# Fitting a minibinder to a GntR-type helix-turn-helix domain

This site poses a mixed chemical problem. Flexible, positively charged arginines flank a patch of hydrophobic side chains, with polar groups and exposed backbone close by. A binder has to cover the greasy surface without stranding those charges and hydrogen-bonding groups. The binding effects described here come from predictions on computed structures, and nothing was measured.

The target was an HTH gntR-type domain-containing protein: MILRIDFDSETPIYVQIKNQVIEGIAKSEIEIGEELPSVRALAEDIGVNMHTVNKAYNMLKDEGYIKIDRRKGAVVSLNLNQSIEKFREDLDENLYFYMAQCFNRNISKDEIKLYIDKVFLDFNNKENS

The starting design was a 63-residue minibinder: ESLYELFKDKKVLRRLLRFYLGEDEEIDYEEYEDPEETIEFFLYVLGIDEEELKEKAEKFKNQ

Here is the predicted structure of the unmutated complex.
């Protein structure tokens, strides 16, 4: 698993870890059932403290992207159906706001559609990564 | 003393959590009540090897 942490970003490091794991799952760079590195190993690899990585793993667990296995540690396991209604509400609000921003900047509907196609090609095509 | 017996001691457990995860106040100690599950957390989630974990736990028990 390869993470690229931006230590100069306003985004907290634990959020960056969480987001990159989620994106890695979507791109099939991280497989369902894959064992994530131990907290110590990942913390050493990316140069952060163990608390930061543990916090990211707890958020991934709470959001339904991993489970804790008693012998394997953190394992990718998707349980996203219970949160789907809340997720759809959040998605609607965020997309509406981004679409308004695109509209005000004269970014056309067709440009947005092309971007959507590009993004889902990445998720459906392991060779582009 | 076994890791299981050492982890029954709540003071030892709290010191271990603070040592490995840092001394900030956001540790939810109630999540770590079961000794067996907590040992498995240290070994398999955190990746702390059993010999190191036992050595630290014994030191914290004796202080």
């Amino acid at each position: 698993m390869i993470l690229r942490i931006d230590f100069d970003s306003e985004t907290p490091i634990y959020v960056q870890i969480k987001n990159q794991v989620i994106e890695g799952i979507a791109k099939s760079e991280i497989e369902i059932g894959e064992e994530l590195p131990s907290v110590r190993a990942l913390a050493e690899d990316i140069g952060v403290n163990m608390h930061t990585v543990n916090k990211a793993y707890n958020m991934l667990k709470d959001e339904g992207y991993i489970k804790i296995d008693r012998r394997k540690g953190a394992v990718v396991s998707l349980n996203l159906n219970q949160s789907i209604e809340k997720f759809r509400e959040d998605l609607d609000e965020n997309l509406y706001f981004y679409m308004a921003q695109c509209f005000n900047r004269n970014i056309s509907k067709d440009e947005i559609k092309l971007y959507i196609d590009k993004v889902f090609l990445d998720f459906n095509n392991k060779e582009n990564s | 003393e076994s890791l299981y017996e050492l982890f029954k001691d709540k003071k030892v457990l709290r010191r271990l959590l603070r040592f490995y995860l840092g001394e900030d106040e956001e540790i939810d100690y109630e999540e770590y009540e079961d000794p067996e599950e907590t040992i498995e957390f240290f070994l398999y989630v955190l990746g702390i090897d059993e010999e190191e974990l036992k050595e630290k736990a014994e030191k914290f028990k004796n202080q």

Target residues are always labelled as such, and all others belong to the binder. Initially, V45 and L46 on helix 4 hydrogen-bonded backbone to backbone with target V39 and R40, respectively. Y44 lay against target R70 and R71, while E40 formed a salt bridge with target R70 and E52 with target R40. Each candidate was built from the reference, the best design up to that point, and compared with it.

## Helix 4 and its surroundings

The first candidate combined E25M and V45Y, and it ranked higher. V45 had rested on target I68 and G73. Tyrosine kept those contacts and the backbone hydrogen bond, reached target V39, N54, Y57 and A74, and hydrogen-bonded to target N54. A ring with a polar tip plausibly suits this hydrophobic patch with a polar rim. M25, in a loop, only grazed target N54, though the swaps were not tested separately. Both entered the reference.

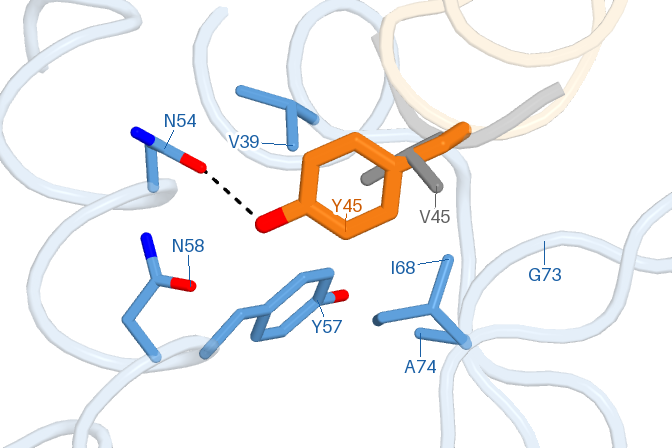
V45Y is shown among target V39, N54, Y57, N58, I68, G73 and A74, with the old side chain gray, the new one orange and target residues blue. These views use one predicted model apiece and draw its polar contacts as dashes; only those that persist from model to model count as bonds in the text.

With Y20W, Y44W and E52R, predicted binding was far weaker. No reliable pose emerged, so the new contacts were unknown. Y20 had brushed target R40 and M50, and Y44 had lain against target R71. Replacing the E52 salt bridge with a like charge near target R40 may have caused repulsion, but the bulkier rings could also have contributed.

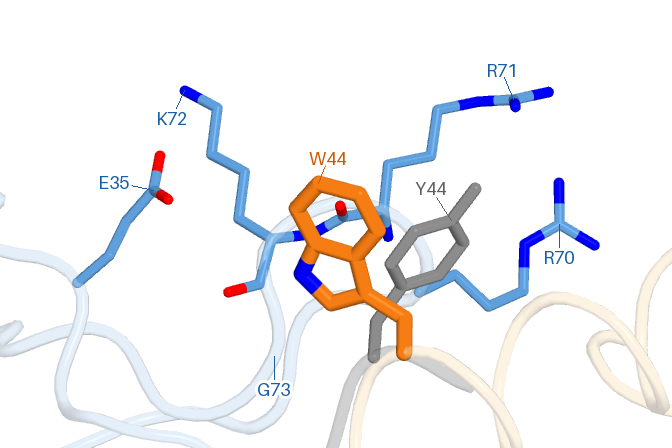
Y44W is shown near target E35, R70, R71, K72 and G73.

L43E alone increased predicted affinity and was carried forward. Neither residue at this helix 4 position touched the target steadily. Elsewhere, the backbones of F19 and L21 gained hydrogen bonds to target H51 and N54, and M25 settled against target N58, although salt bridges from E36 and E40 to target R70 disappeared. The effect seemed indirect, perhaps a shift in seating or an attraction to the basic site from a distance.

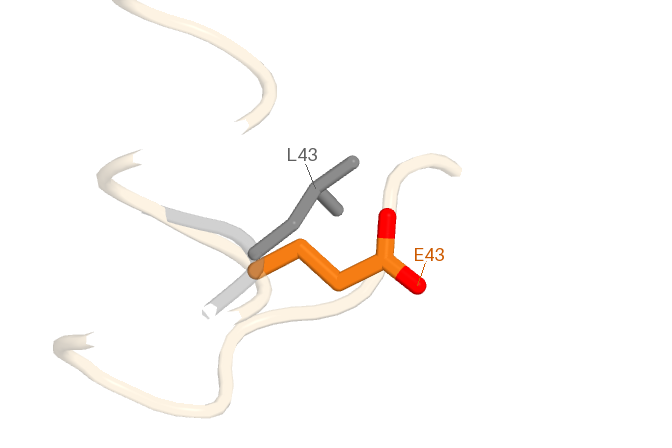
L43E is shown with no target residue close enough to draw.

E40D, K59E and N62K together left predicted binding essentially unchanged, so the reference stood. The shorter aspartate retained the salt bridge with target R71 but no longer lay against target R70. Positions 59 and 62, on helix 5, had no lasting target contact before or after.

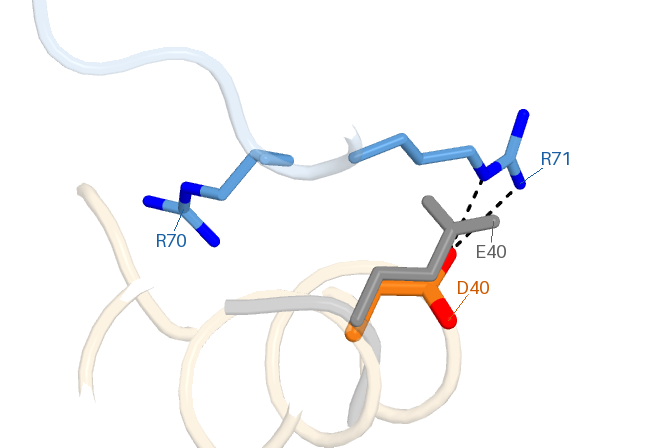
E40D is shown beside target R70 and R71.

The predicted effect of F19Q, E40L and I48K was strongly negative, and the complex could not be modelled with confidence. Leucine could not replace the salt bridge from E40 to target R71, while lysine put a positive charge where loop residue I48 had met target R40 and M50. Either might have hurt, as might the loss of the F19 ring from helix 2.

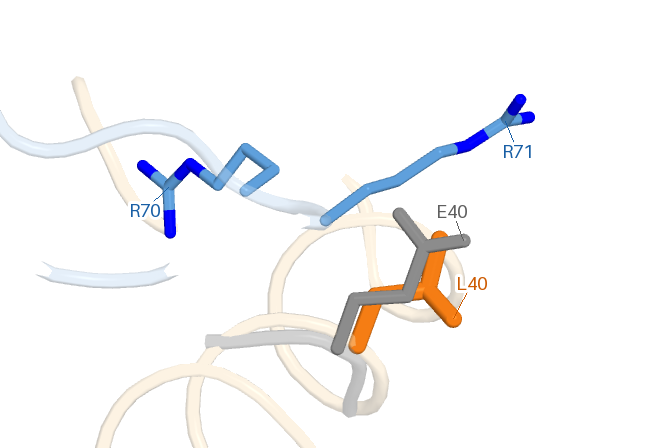
E40L is shown near target R70 and R71, with the variant laid onto the earlier design's pose.

The candidate carrying T38P ranked lower. T38 had only skimmed target R70, and proline made no steady contact. Y20 and L21 moved against target M50, but the hydrogen bonds from F19 and L21 and the M25 contact vanished. Proline lacks a backbone NH, so it may have distorted helix 4 and reseated the binder.

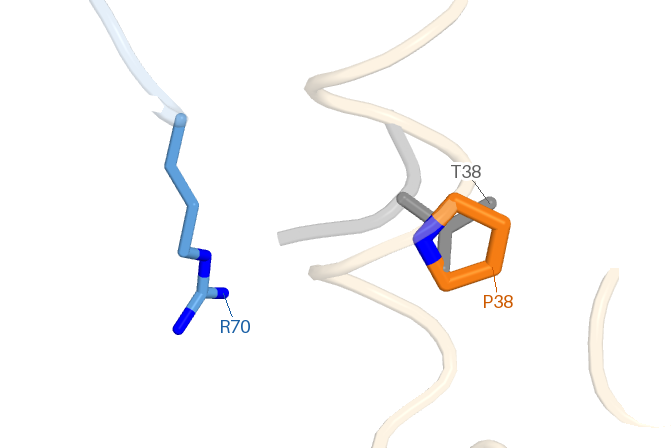
T38P is shown near target R70.

Predicted affinity decreased sharply with F41E, Y44W and L46F. The new rings at 44 and 46 kept their predecessors' partners, but glutamate lost the hold that F41 had on target I68 and R70. The F19, L21 and M25 contacts also went. Losing hydrophobic cover at 41 was a plausible cause, and a new salt bridge from E37 to target R70 did not make up the deficit.

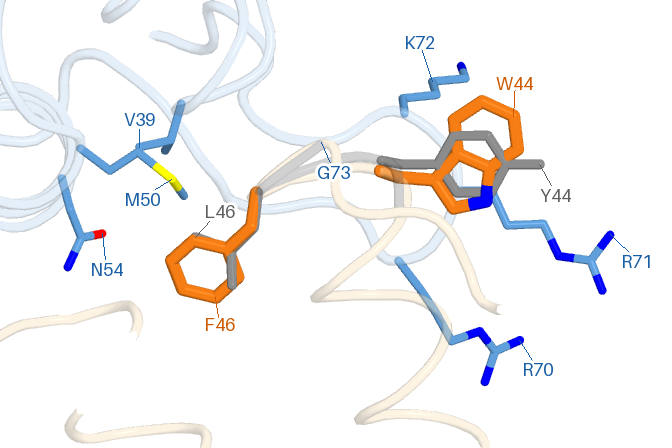
L46F and Y44W are shown with target V39, M50, N54, R70, R71, K72 and G73.

## The hydrophobic patch and more distant positions

A candidate with E31D, E40Y and Y45I ranked far lower and had no dependable pose. E31, on helix 3, had hydrogen-bonded through its backbone to target R70. Tyrosine at 40 removed the charge paired with target R71, and isoleucine at 45 lacked the reach and hydroxyl of Y45. Their separate costs remained unknown.

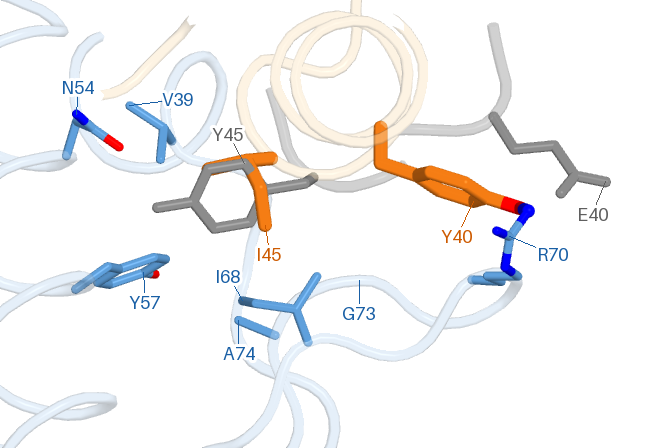
Y45I and E40Y are shown with target V39, N54, Y57, I68, R70, G73 and A74.

G22Y with Y45R made predicted binding much weaker, again leaving the binder's placement uncertain. Arginine brought charge to the largely nonpolar patch that Y45 had covered, probably a poor match. G22 had just grazed target H51, and a bulky residue there might also have strained its loop.

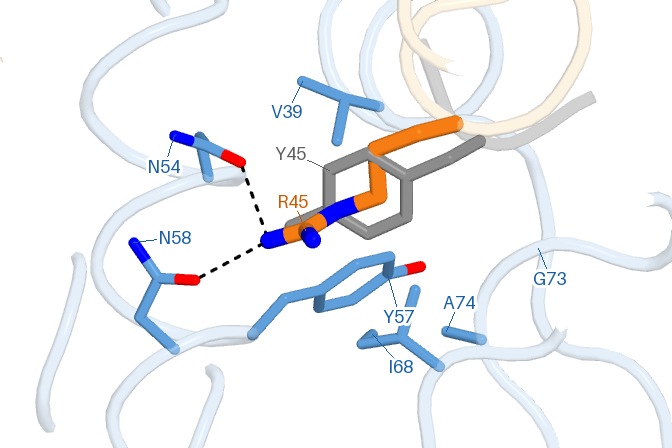
Y45R is shown among target V39, N54, Y57, N58, I68, G73 and A74.

Y45A paired with E52R had a large negative predicted effect and yielded no trustworthy pose. Alanine was too small to span the patch from target V39 to Y57, and arginine reversed the charge facing target R40. Two anchors were therefore probably lost at once.

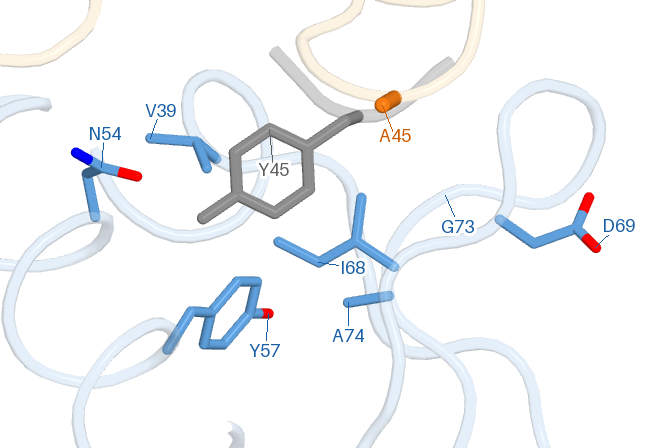
Y45A is shown near target V39, N54, Y57, I68, D69, G73 and A74, with the variant laid onto the earlier design's pose.

N62K by itself ranked about level with the reference and was not retained. Neither side chain engaged the target steadily, which suggested that a charge near the binder's C-terminus mattered little.

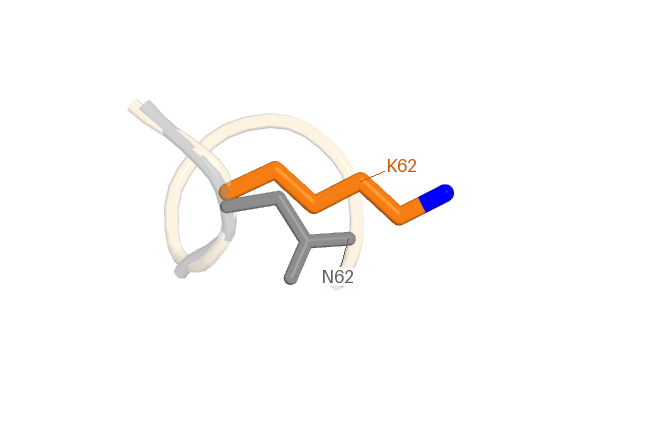
N62K is shown without target residues, as none is near enough.

## The arginine loop and the helix 2 edge

Predicted binding was stronger with F7L, E26D and E40D, and all three joined the reference. Positions 7, on helix 1, and 26, in a loop, made no steady target contact in either form. D40 still rested against target R71 but lacked the salt bridge and target R70 contact of E40. These contacts did not explain the gain, and E40D had already appeared in a neutral combination.

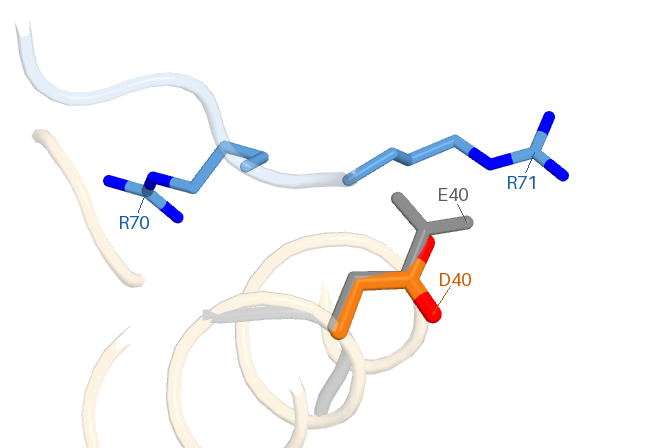
E40D is shown next to target R70 and R71.

E31L decreased predicted affinity. The backbone hydrogen bond from position 31 to target R70 disappeared, as did the F19 and L21 hydrogen bonds and the M25 contact, while E37 paired with target R70 instead. Since leucine has the same backbone groups, the glutamate side chain may have helped position helix 3 beside the arginine.

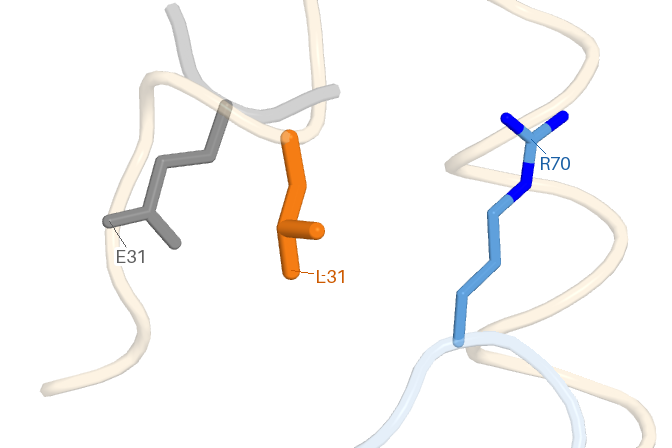
E31L is shown near target R70.

Y20M and Y44F together ranked much lower. Methionine pressed on target M50, which Y20 had only brushed, and phenylalanine stayed against target R71, but I48 lost touch with target R40 and M50. That loss or the missing tyrosine hydroxyls might have mattered, though neither swap could be singled out.

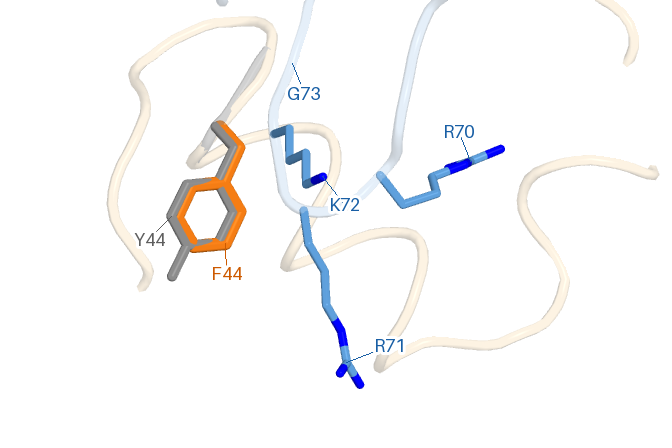
Y44F is shown with target R70, R71, K72 and G73.

For L21D with Y44H, the predicted effect was heavily negative. D21 added a hydrogen bond to target N54, and H44 touched target K72 as well as R71. However, the F19 and M25 contacts were lost, and F41 left target I68. Leucine may have supported the binder's own packing in a way that aspartate could not.

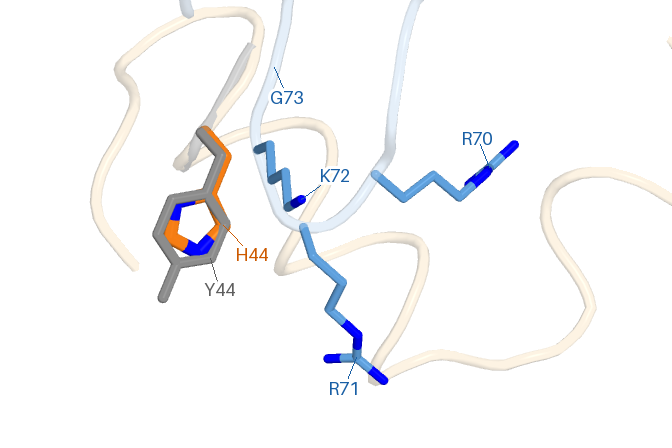
Y44H is shown alongside target R70, R71, K72 and G73.

L21R, Y32R and F41E gave far weaker predicted binding. R21 still met target N54, but R32 and E41 made no steady contacts, whereas Y32 had lain against target R70 and F41 against target I68 and R70. The E31 hydrogen bond went too. Although D40 gained a salt bridge to target R70, that arginine seemed better served by aromatic rings, which can lie along its chain and flat charged end.

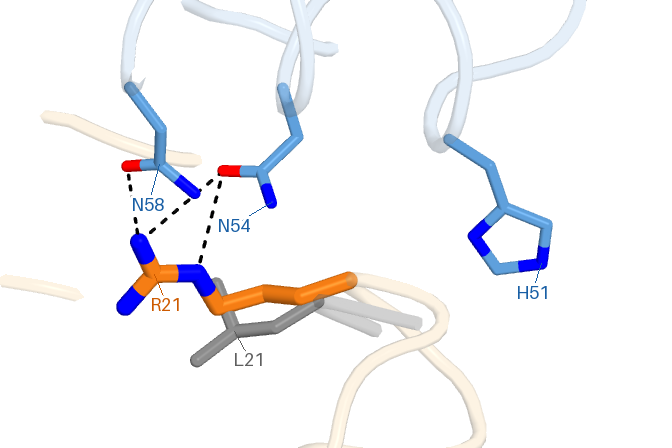
L21R is shown near target H51, N54 and N58.

## Packing along helix 4

Predicted affinity decreased greatly with F41P and L46M. Proline lost the contacts of F41 with target I68 and R70 and may have bent the helix. Methionine kept the backbone hydrogen bond to target R40 but gave up leucine's packing against target V39 and M50. E31 and Y32 also left target R70, so the bond that survived was apparently insufficient without the surrounding fit.

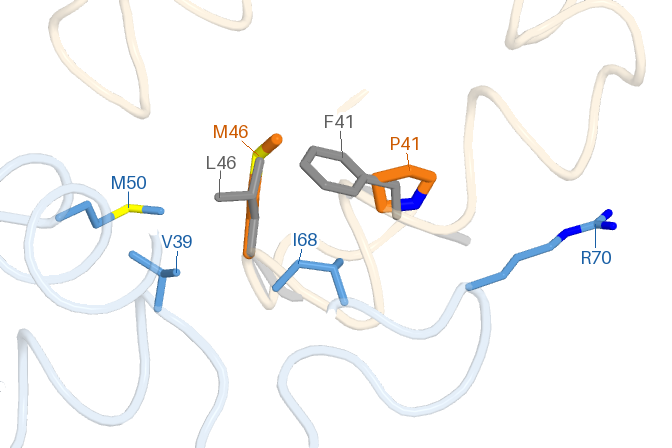
L46M and F41P are shown with target V39, M50, I68 and R70.

The candidate with Y20F, D40E and Y45M ranked far below the reference. F20 touched the target as lightly as Y20 had, and E40 formed salt bridges with target R70 and R71. M45 covered much of the patch but lost side-chain contact with target V39 and the hydrogen bond to target N54. E31, Y32 and F41 shed contacts as well. Because glutamate at 40 had been tolerated earlier, Y45M was the likelier cause, though it was not isolated.

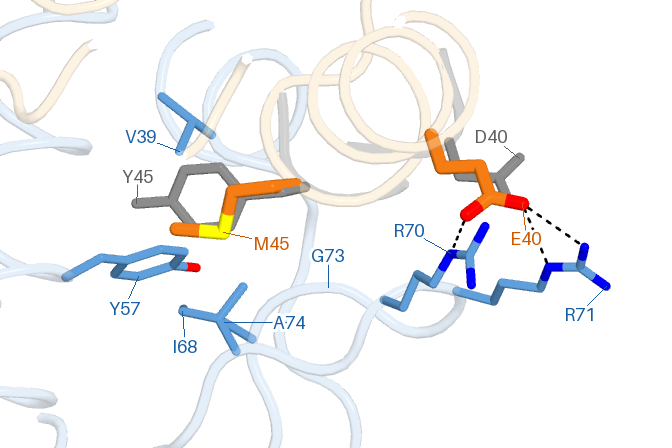
Y45M and D40E are shown with target V39, Y57, I68, R70, R71, G73 and A74.

## What this target wants

The best design carried F7L, E25M, E26D, E40D, L43E and V45Y. It ranked far higher than the start, with a confidently predicted interface.

Its sequence was: ESLYELLKDKKVLRRLLRFYLGEDMDIDYEEYEDPEETIDFFEYYLGIDEEELKEKAEKFKNQ

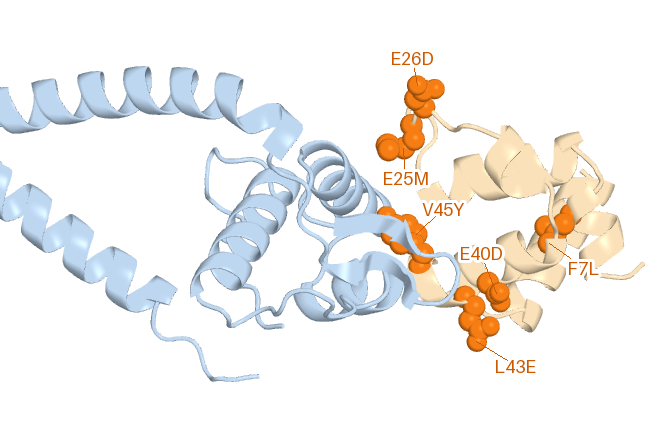
The whole final complex is shown with the target pale blue, the binder pale orange and side chains that differ from the start as orange spheres.

The predictions favored an interface centered on helix 4, with the backbones of 45 and 46 bonded to target V39 and R40. Position 45 did best with tyrosine, covering the patch around target Y57 and I68 while hydrogen-bonding to target N54. L46 and I48 supplied aliphatic packing near target M50, and aromatic Y32, F41 and Y44 lay against target R70 or R71.

Around this center, the models favored acids at 31, 40 and 43, and E52 opposite target R40. The backbones of F19 and L21, with the M25 side chain, secured the edge at target H51, N54 and N58.

The predictions argued against proline in helix 4, positive charge facing the target's arginines, and replacing the rings at 41, 44 or 45, although most of that evidence came from combined swaps. Extra salt bridges did not rescue candidates that had lost packing.